The starting design is an 82-residue minibinder that lays its third helix across the strands of its target, a surface-adhesin E family protein from Psychrobacter. Its first helix and a short strand add flanking contacts.

Target: MTRLLVFSLVLCSAQAYAAKWVQLADDDDSSFYIDIDSVRSISPYLVGSSSTDRYLSVFSRIDFNDGARLSSGEAYTHTIQYNYINCDMGSYFVKSFRMYNNREVVASDDYTIEDESEFKIAYPTTPPDDIIKTICV

Starting design: MSEEEMKELKKLMEKLAESGKPIEEVFSPEEREELKRLLKKYYAASSSGIELPADPKGQPHFIYLYFLIKKYREFIKKLLEE

The two are predicted to dock like this:
């Protein structure tokens, strides 16, 4: 019986570590994913909204086939974004991001949202639109 | 590219994406020349086509600008060949 408790603790640690990246798009230069297990409902209050719109959050990832560079010249290989989504308006807000050169974080930021007017329309066939079509059922 | 120039490129690309007009009718002659200038700088400055401003505060949507530019690559190709 004691060994089952140890296995439970190990499984909890593994579950906390594992993202489930699902590819939504790719092309010659890049591929785009979301962590499908990270989709969560969020309160409109967090985005300064009193509406009954359905807001979700989700992590996304962009991999660059041949890498990319910041305007400073610093290289990166992939990015991870934390996205807020308004399913009713078809809009999004990038709450935060991290840019990686392999395992090294080379840039990051978090954004404070004041109200829902800061959301941007998800233009057709762009990554935010692919997110909405996937998670806003 | 300067941070100000990246913001202007983003504005012009968003104007294109938000318009219901034929692509040829979206921009004034002045806007077309500015878009051409900015796109030439964009491609010259980046091997993979993604740049973020040095201070990203208030600019959370820059991460997706690359894909917006890719959406209109046929128009951009024609524009840069003029």
């Amino acid at each position: 019986m004691t060994r089952l408790l140890v296995f439970s603790l190990v499984l909890c640690s593994a579950q906390a570590y594992a993202a489930k990246w699902v590819q939504l798009a790719d092309d010659d230069d890049s591929s785009f994913y979301i962590d499908i297990d990270s989709v969560r409902s969020i309160s409109p209050y967090l985005v300064g909204s009193s509406s009954t719109d359905r807001y979700l959050s989700v992590f996304s990832r962009i991999d660059f086939n041949d890498g990319a560079r910041l305007s400073s010249g610093e290289a990166y290989t992939h990015t991870i974004q934390y996205n807020y989504i308004n399913c009713d308006m078809g809009s999004y807000f990038v709450k935060s991001f991290r840019m990686y050169n392999n395992r090294e974080v080379v840039a990051s930021d978090d954004y404070t949202i004041e109200d829902e007017s800061e959301f941007k329309i998800a233009y057709p066939t762009t990554p935010p639109d692919d997110i909405i079509k996937t998670i806003c059922v | 590219m300067s941070e100000e120039e990246m913001k202007e490129l983003k504005k012009l690309m968003e104007k294109l994406a938000e318009s219901g007009k034929p692509i040829e009718e979206v921009f004034s002659p002045e806007e077309r020349e500015e878009l051409k200038r900015l796109l030439k700088k964009y491609y010259a400055a980046s091997s993979s086509g993604i740049e973020l401003p040095a201070d990203p505060k208030g600019q959370p949507h820059f991460i997706y600008l690359y894909f917006l530019i890719k959406k209109y690559r046929e128009f951009i190709k024609k524009l840069l060949e003029e």

Every structure and binding effect described here is computed rather than measured. Replacements are always in the binder, and residues written like Tyr123 are the target's unless assigned to the binder.

## Mutant 1

We change glutamate 14 to aspartate, isoleucine 50 to arginine, tyrosine 64 to arginine and leucine 68 to glutamine. Positions 14 and 68 touch Tyr123, the strand's isoleucine meets Phe64, and the third-helix tyrosine nestles among Phe32, Tyr92, Val94, Pro127 and Pro128. Predicted binding is weaker than for the start. No reliable pose emerges, but charges probably suit these nonpolar surfaces poorly.

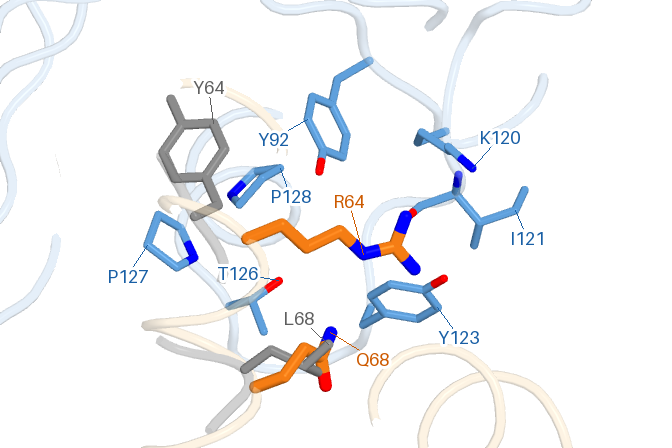
Tyrosine 64 to arginine and leucine 68 to glutamine, overlaid on the earlier pose, with old side chains gray, new ones orange and target residues, including Tyr92 and Tyr123, blue. In every panel, a dashed line is a polar contact in that particular model; the text follows the consensus of the predictions, so the two can differ.

## Mutant 2

Again from the start, glutamate 14 goes to aspartate by Tyr123, isoleucine 50 to tyrosine by Phe64, and tyrosine 64 to lysine by Tyr92. This is expected to be a weaker binder. Its placement is uncertain, though losing the ring at 64 is a shared suspect.

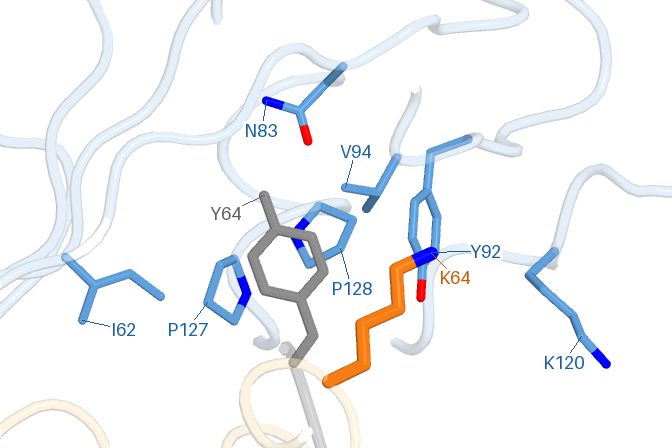
Tyrosine 64 to lysine on the earlier pose, with target Tyr92 and Val94.

## Mutant 3

The replacements are glutamate 18 to aspartate, tyrosine 64 to histidine, phenylalanine 67 to tryptophan and leucine 68 to lysine. Both original rings touch Pro127, while the other two residues contact Tyr123. Predicted binding weakens. Without a dependable pose, disrupted aromatic packing is only a guess.

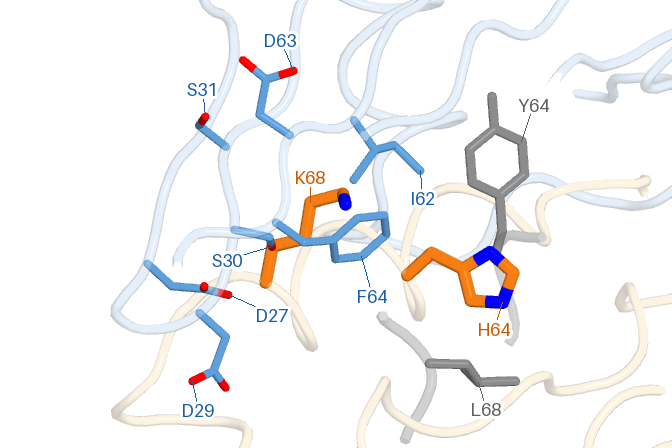
Tyrosine 64 to histidine and leucine 68 to lysine on the earlier pose, with target Ser30, Ile62 and Phe64.

## Mutant 4

Here glutamate 18 changes to arginine, serine 46 to phenylalanine and lysine 57 to asparagine. The glutamate hydrogen-bonds to Tyr123; in the loops, the serine grazes Arg69 and the lysine Asp109 and Tyr111. Binding is predicted to be weaker. The complex is too uncertain to show why.

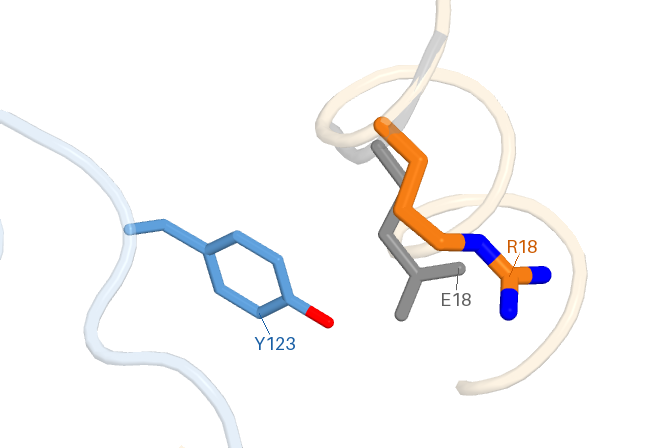
Glutamate 18 to arginine on the earlier pose, with target Tyr123.

## Mutant 5

We change lysine 10 to leucine, glutamate 18 to threonine, glutamine 59 to tyrosine and phenylalanine 75 to glutamate. On the first helix, the lysine sits near the similarly charged Lys120 and the glutamate bonds to Tyr123. The glutamine brushes Tyr111, and the phenylalanine has no steady partner.

This is expected to be a much stronger binder, and it becomes the running best. The new residues at 10, 18 and 59 only skim the target, and 75 stays clear. Elsewhere, binder Tyr64 gains contacts with Lys120 and the Val94 backbone, and binder Tyr66 hydrogen-bonds to Ser30, while binder Pro56 loosens. Binder Glu14 trades Tyr123 for a salt bridge to Lys120. Relief of charge repulsion is a plausible cause, although no replacement is tested alone.

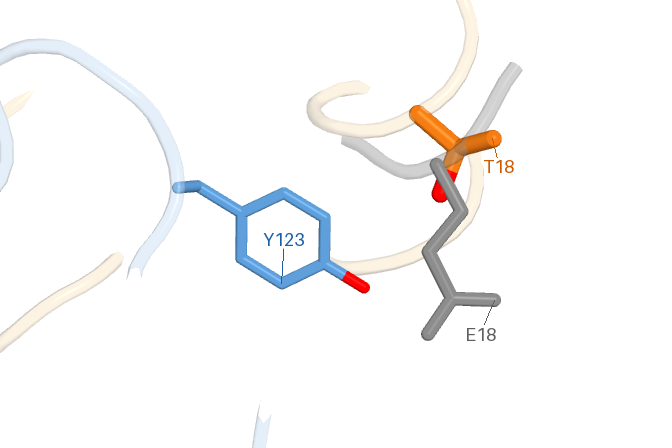
Glutamate 18 to threonine, with target Tyr123.

## Mutant 6

Building on mutant 5, glutamate 14 goes to asparagine, glutamate 51 to threonine and lysine 70 to glutamine. Positions 14 and 70 form salt bridges with Lys120 and Asp27 respectively, and 51 rests against Ser71. Predicted binding is much weaker. No pose is trustworthy, but neutral amides cannot keep those bridges, which may explain it.

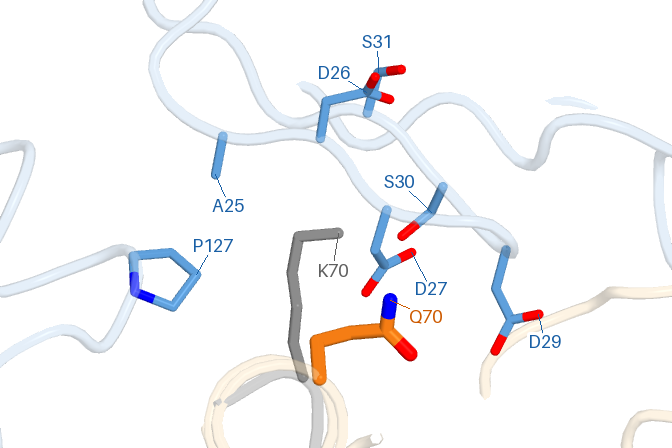
Lysine 70 to glutamine on the earlier pose, with target Asp27 and Ser30.

## Mutant 7

Next come alanine 17 to serine, tyrosine 59 to threonine, isoleucine 63 to glycine and tyrosine 66 to phenylalanine. The originals meet Tyr123, Tyr111 (lightly), Gln81 and Ser30, respectively. A much weaker binder is expected. The pose is unresolved; glycine may destabilize the helix, and phenylalanine lacks the hydroxyl for Ser30.

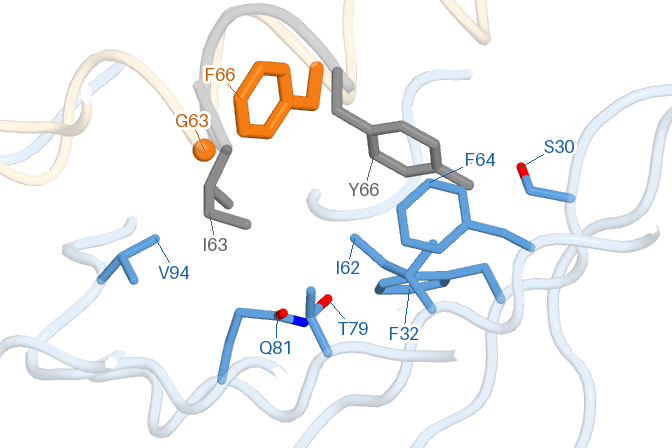
Tyrosine 66 to phenylalanine and isoleucine 63 to glycine on the earlier pose, with target Ser30 and Gln81.

## Mutant 8

This mutant takes glutamate 14 to glutamine, glutamate 51 to aspartate, tyrosine 66 to phenylalanine and leucine 68 to histidine. Their respective partners include Lys120, Ser71, Ser30 and Tyr123. Predicted binding falls sharply. The binder shifts, with its Gln14 on Tyr123, His68 on Thr126 and Asp51 free. Its Phe66 still packs against Ser30 and Ile62, so the lost hydrogen bond and salt bridge may matter.

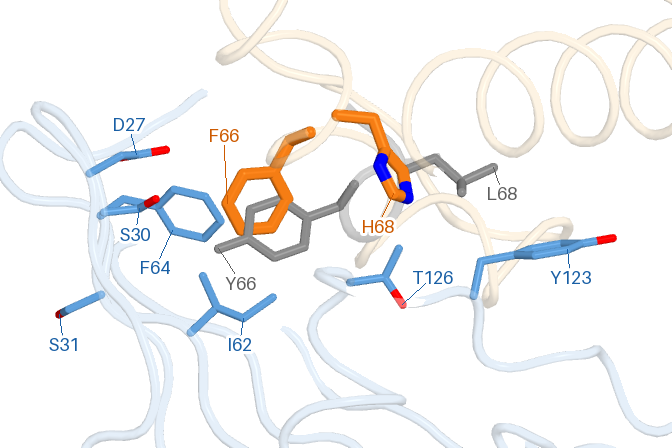
Tyrosine 66 to phenylalanine and leucine 68 to histidine, with target Ser30, Ile62 and Thr126.

## Mutant 9

We change tyrosine 59 to methionine near Tyr111, phenylalanine 62 to alanine against Phe97, and tyrosine 66 to glutamine against Ser30 and Ile62. Predicted binding is weaker. In a shifted pose, 59 and 62 disengage, while binder Gln66 meets Phe64 and hydrogen-bonds to Tyr76. That apparently fails to repay the lost aromatic packing.

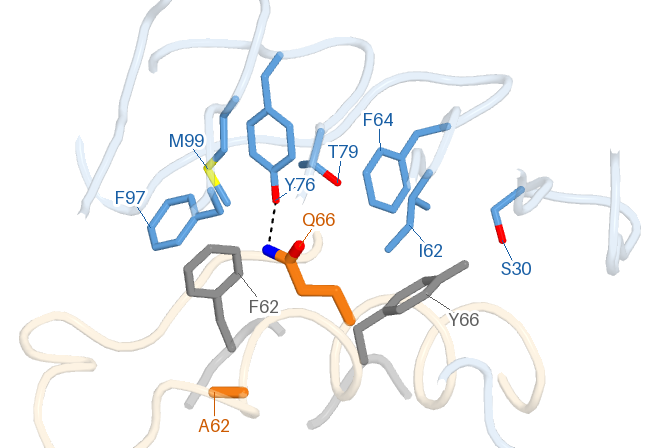
Tyrosine 66 to glutamine and phenylalanine 62 to alanine, with target Phe64, Tyr76 and Phe97.

## Mutant 10

Lysine 57 goes to glutamate, arginine 73 to glutamine and glutamate 74 to leucine. The lysine grazes Asp109, the arginine pairs with Asp29, and the glutamate has no lasting contact. The result is expected to bind much more weakly. Of the three, only binder Gln73 engages, hydrogen-bonding to Asp27. Removing positive charge near aspartates is the likely cost.

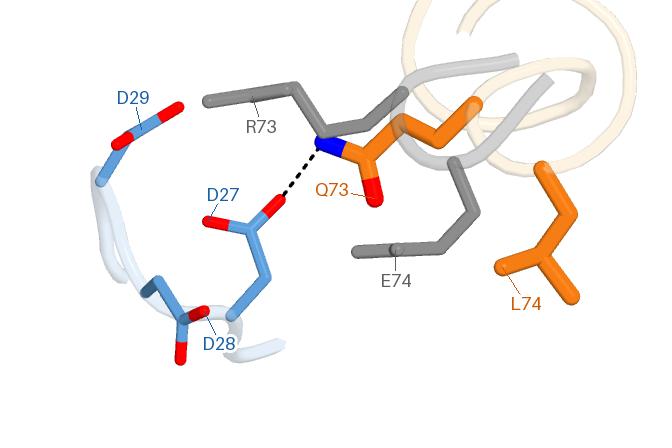
Arginine 73 to glutamine and glutamate 74 to leucine, with target Asp27, Asp28 and Asp29.

## Mutant 11

The replacements are serine 46 to tryptophan, tyrosine 66 to glutamine and lysine 70 to tryptophan. The serine is free, the other two bond to Ser30, and the lysine also pairs with Asp27. Predicted binding is far weaker. No convincing pose forms, perhaps because a bulky neutral ring at 70 suits the acidic turn badly.

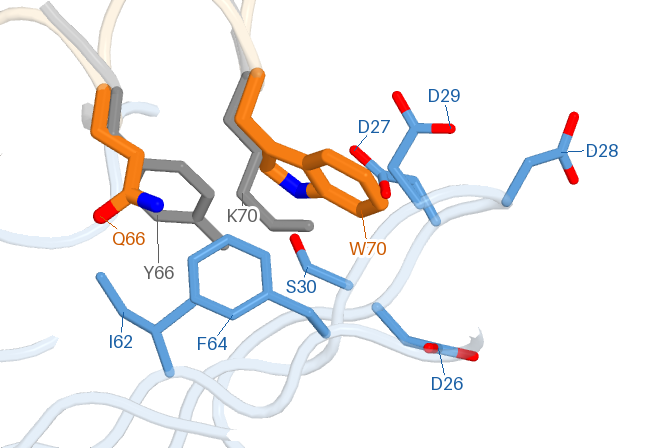
Lysine 70 to tryptophan and tyrosine 66 to glutamine on the earlier pose, with target Asp27 and Ser30.

## Mutant 12

We change proline 56 to alanine, phenylalanine 67 to isoleucine and glutamate 74 to serine. Only the phenylalanine is closely engaged, among Phe32, Tyr92, Pro127 and Pro128. This is expected to be a much weaker binder. The pose moves, and binder Ile67 reaches just Ile62 and Pro127. A shorter, branched side chain probably underfills the site.

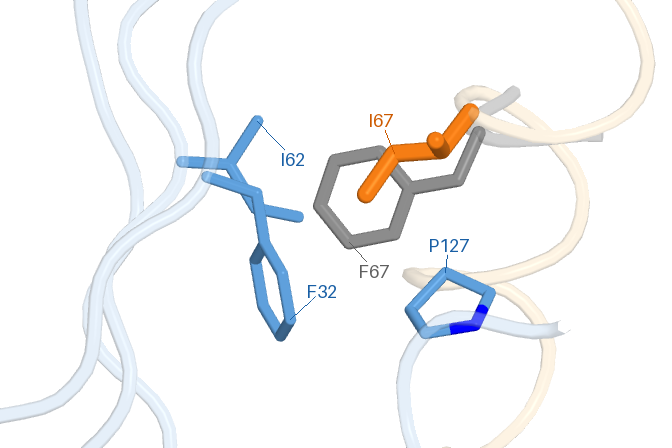
Phenylalanine 67 to isoleucine, the old binder overlaid on the new pose, with target Phe32, Ile62 and Pro127.

## Mutant 13

Here glutamate 14 goes to tyrosine, glycine 49 to tyrosine, proline 56 to methionine and leucine 68 to isoleucine. The glutamate pairs with Lys120 and the leucine touches Tyr123; the two loop residues make little or no contact. Binding is predicted to be much weaker. With no credible pose, the lost bridge and loop strain remain conjectures.

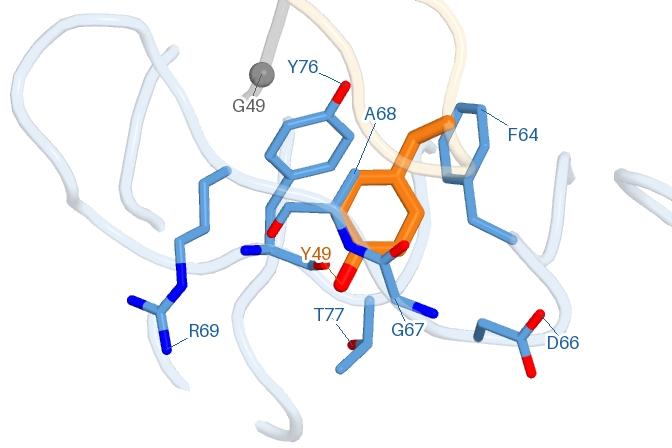
Glycine 49 to tyrosine on the earlier pose, with target Phe64, Asp66 and Arg69.

## Mutant 14

This mutant changes tyrosine 43 to valine, lysine 57 to arginine and lysine 70 to glutamate. The first two brush Asp29 and Asp109 respectively, and the third bridges to Asp27. Predicted binding drops steeply. The binder shifts and its Val43 disengages. Its Arg57 gains contacts with Asp109 and Tyr111, but repulsion between its Glu70 and the target's Asp29 probably outweighs them.

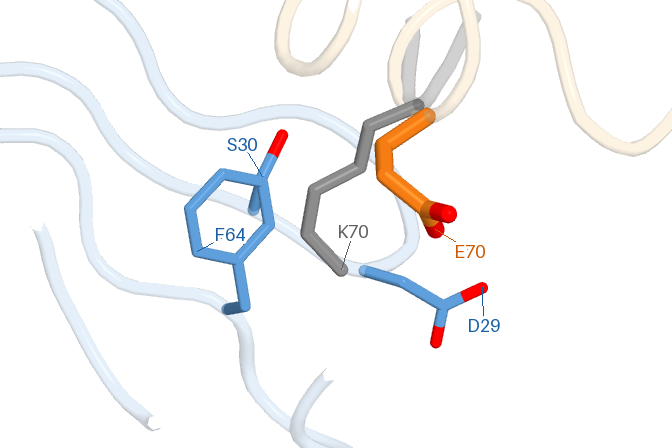
Lysine 70 to glutamate, the old binder overlaid on the new pose, with target Asp29 and Ser30.

## Mutant 15

We change threonine 18 to glutamate, alanine 44 to glycine and lysine 78 to glutamate. The threonine skims Tyr123, and the others have no steady partners. Predicted binding is stronger, making this the running best. The restored binder Glu18 packs against and hydrogen-bonds to Tyr123, and binder Lys70 gains Pro127. Glutamate's longer reach seems the simplest explanation, though the other replacements may contribute.

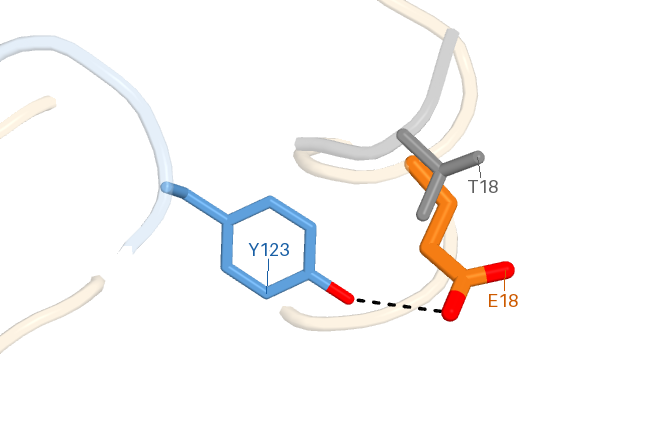
Threonine 18 to glutamate, with target Tyr123.

## Mutant 16

From mutant 15, serine 2 goes to threonine, phenylalanine 62 to tyrosine and isoleucine 69 to valine. Only the phenylalanine touches the target, lightly, at Met99. A much weaker binder is expected. None of the new residues engages, yet the pose shifts, breaking backbone hydrogen bonds at Arg69 and Ser30. The local contacts do not explain this.

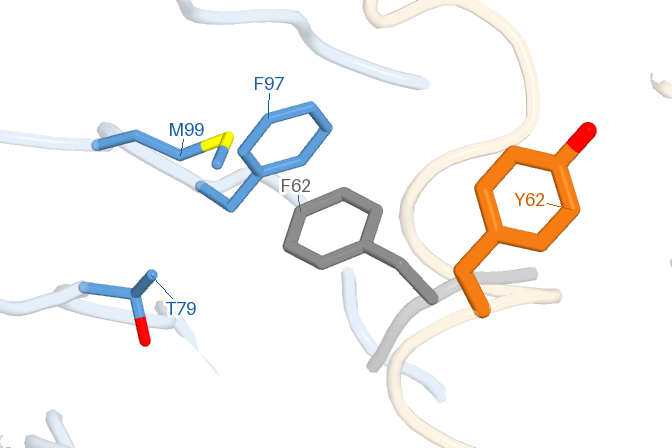
Phenylalanine 62 to tyrosine, with target Thr79, Phe97 and Met99.

## Mutant 17

The replacements are glutamate 18 to aspartate, serine 48 to phenylalanine, leucine 68 to phenylalanine and lysine 70 to arginine. Positions 18 and 68 contact Tyr123, the serine bonds to Asp66, and the lysine holds Asp27 and Ser30. Predicted binding is much weaker. Positions 18 and 48 lose their hydrogen bonds, 68 moves to Thr126, and the arginine pairs with Asp29 instead. Geometry may matter as well as charge.

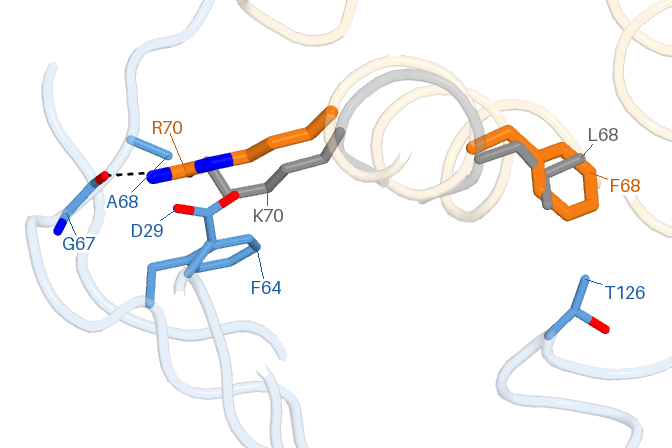
Lysine 70 to arginine and leucine 68 to phenylalanine, the old binder overlaid on the new pose, with target Asp29 and Thr126.

## Mutant 18

We change phenylalanine 62 to tyrosine, tyrosine 66 to phenylalanine, arginine 73 to tyrosine and lysine 77 to glycine. The first grazes Met99, the second bonds to Ser30, the third pairs with Asp29 and the fourth is free. This is expected to bind far more weakly. The pose shifts, and of these only binder Phe66 keeps contact, against Ile62 and Phe64. Losing both polar anchors probably contributes.

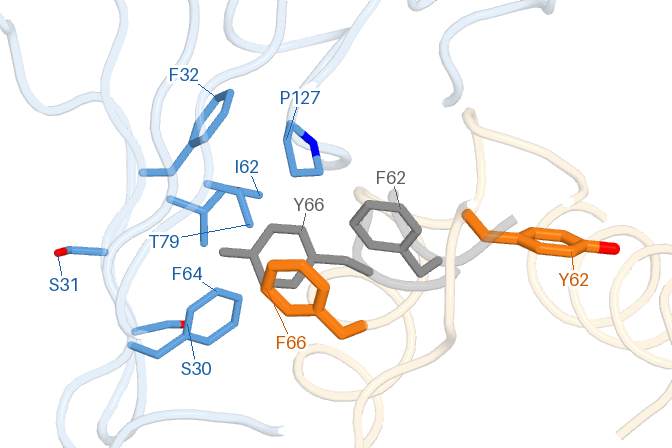
Tyrosine 66 to phenylalanine and phenylalanine 62 to tyrosine, with target Ser30, Ile62 and Phe64.

## Mutant 19

Leucine 52 goes to isoleucine, tyrosine 66 to glycine and phenylalanine 67 to methionine. The leucine pairs its backbone with Arg69 and Ser71, the tyrosine covers Ser30 and Ile62, and the phenylalanine sits by Phe32 and Tyr92. Predicted binding is far weaker. In the altered pose, binder Ile52 only grazes the target, its Gly66 disengages, and its Met67 misses Tyr92 and Pro128. Lost strand pairing and ring packing likely share the blame.

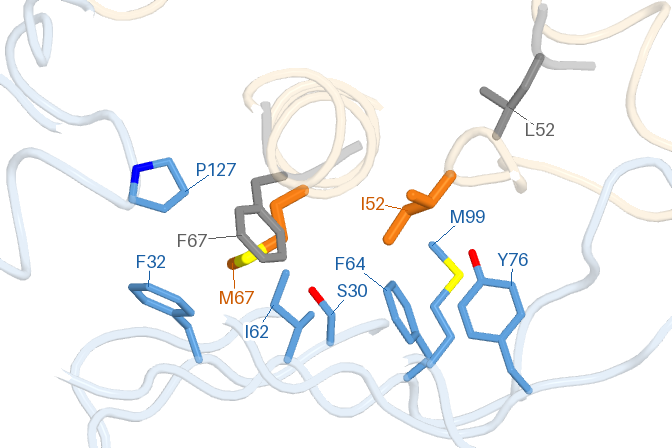
Phenylalanine 67 to methionine and leucine 52 to isoleucine, the old binder overlaid on the new pose, with target Phe32, Tyr76 and Met99.

## The resulting design

Mutant 15 is the overall best, with much stronger predicted binding than the start. It carries the binder replacements Leu10, Gly44, Tyr59, Glu75 and Glu78.

Final design: MSEEEMKELLKLMEKLAESGKPIEEVFSPEEREELKRLLKKYYGASSSGIELPADPKGYPHFIYLYFLIKKYREEIKELLEE

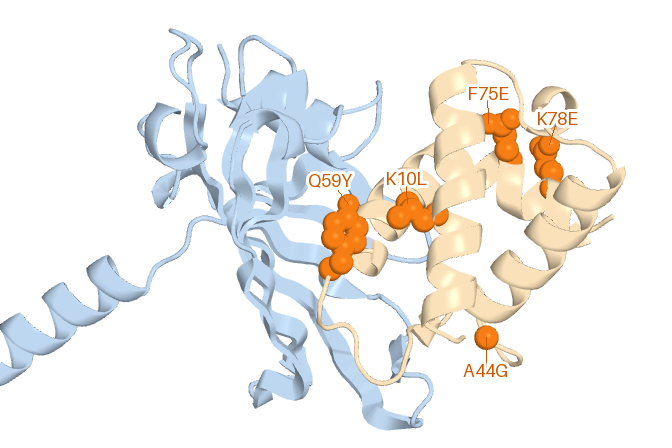
The final complex, target pale blue and binder pale orange, with side chains that differ from the start as orange spheres.

Because replacements always come in groups, individual preferences are inferred. The predictions favor a third helix with tyrosine at 64 and phenylalanine at 67 against the nonpolar surface around Tyr92. They favor tyrosine at 66 for Ser30, lysine at 70 for Asp27 and arginine at 73 for Asp29. On the flanks, they favor glutamate at 14 and a neutral residue at 10 near Lys120, with alanine at 17, glutamate at 18 and leucine at 68 around Tyr123. Isoleucine at 50 and leucine at 52 supply packing and backbone pairing along the Arg69 strand.

They disfavor like charges facing Lys120 or the acidic turn, loss of the central rings, and removal of salt bridges. Even conservative replacements outside the main contacts can weaken predicted binding.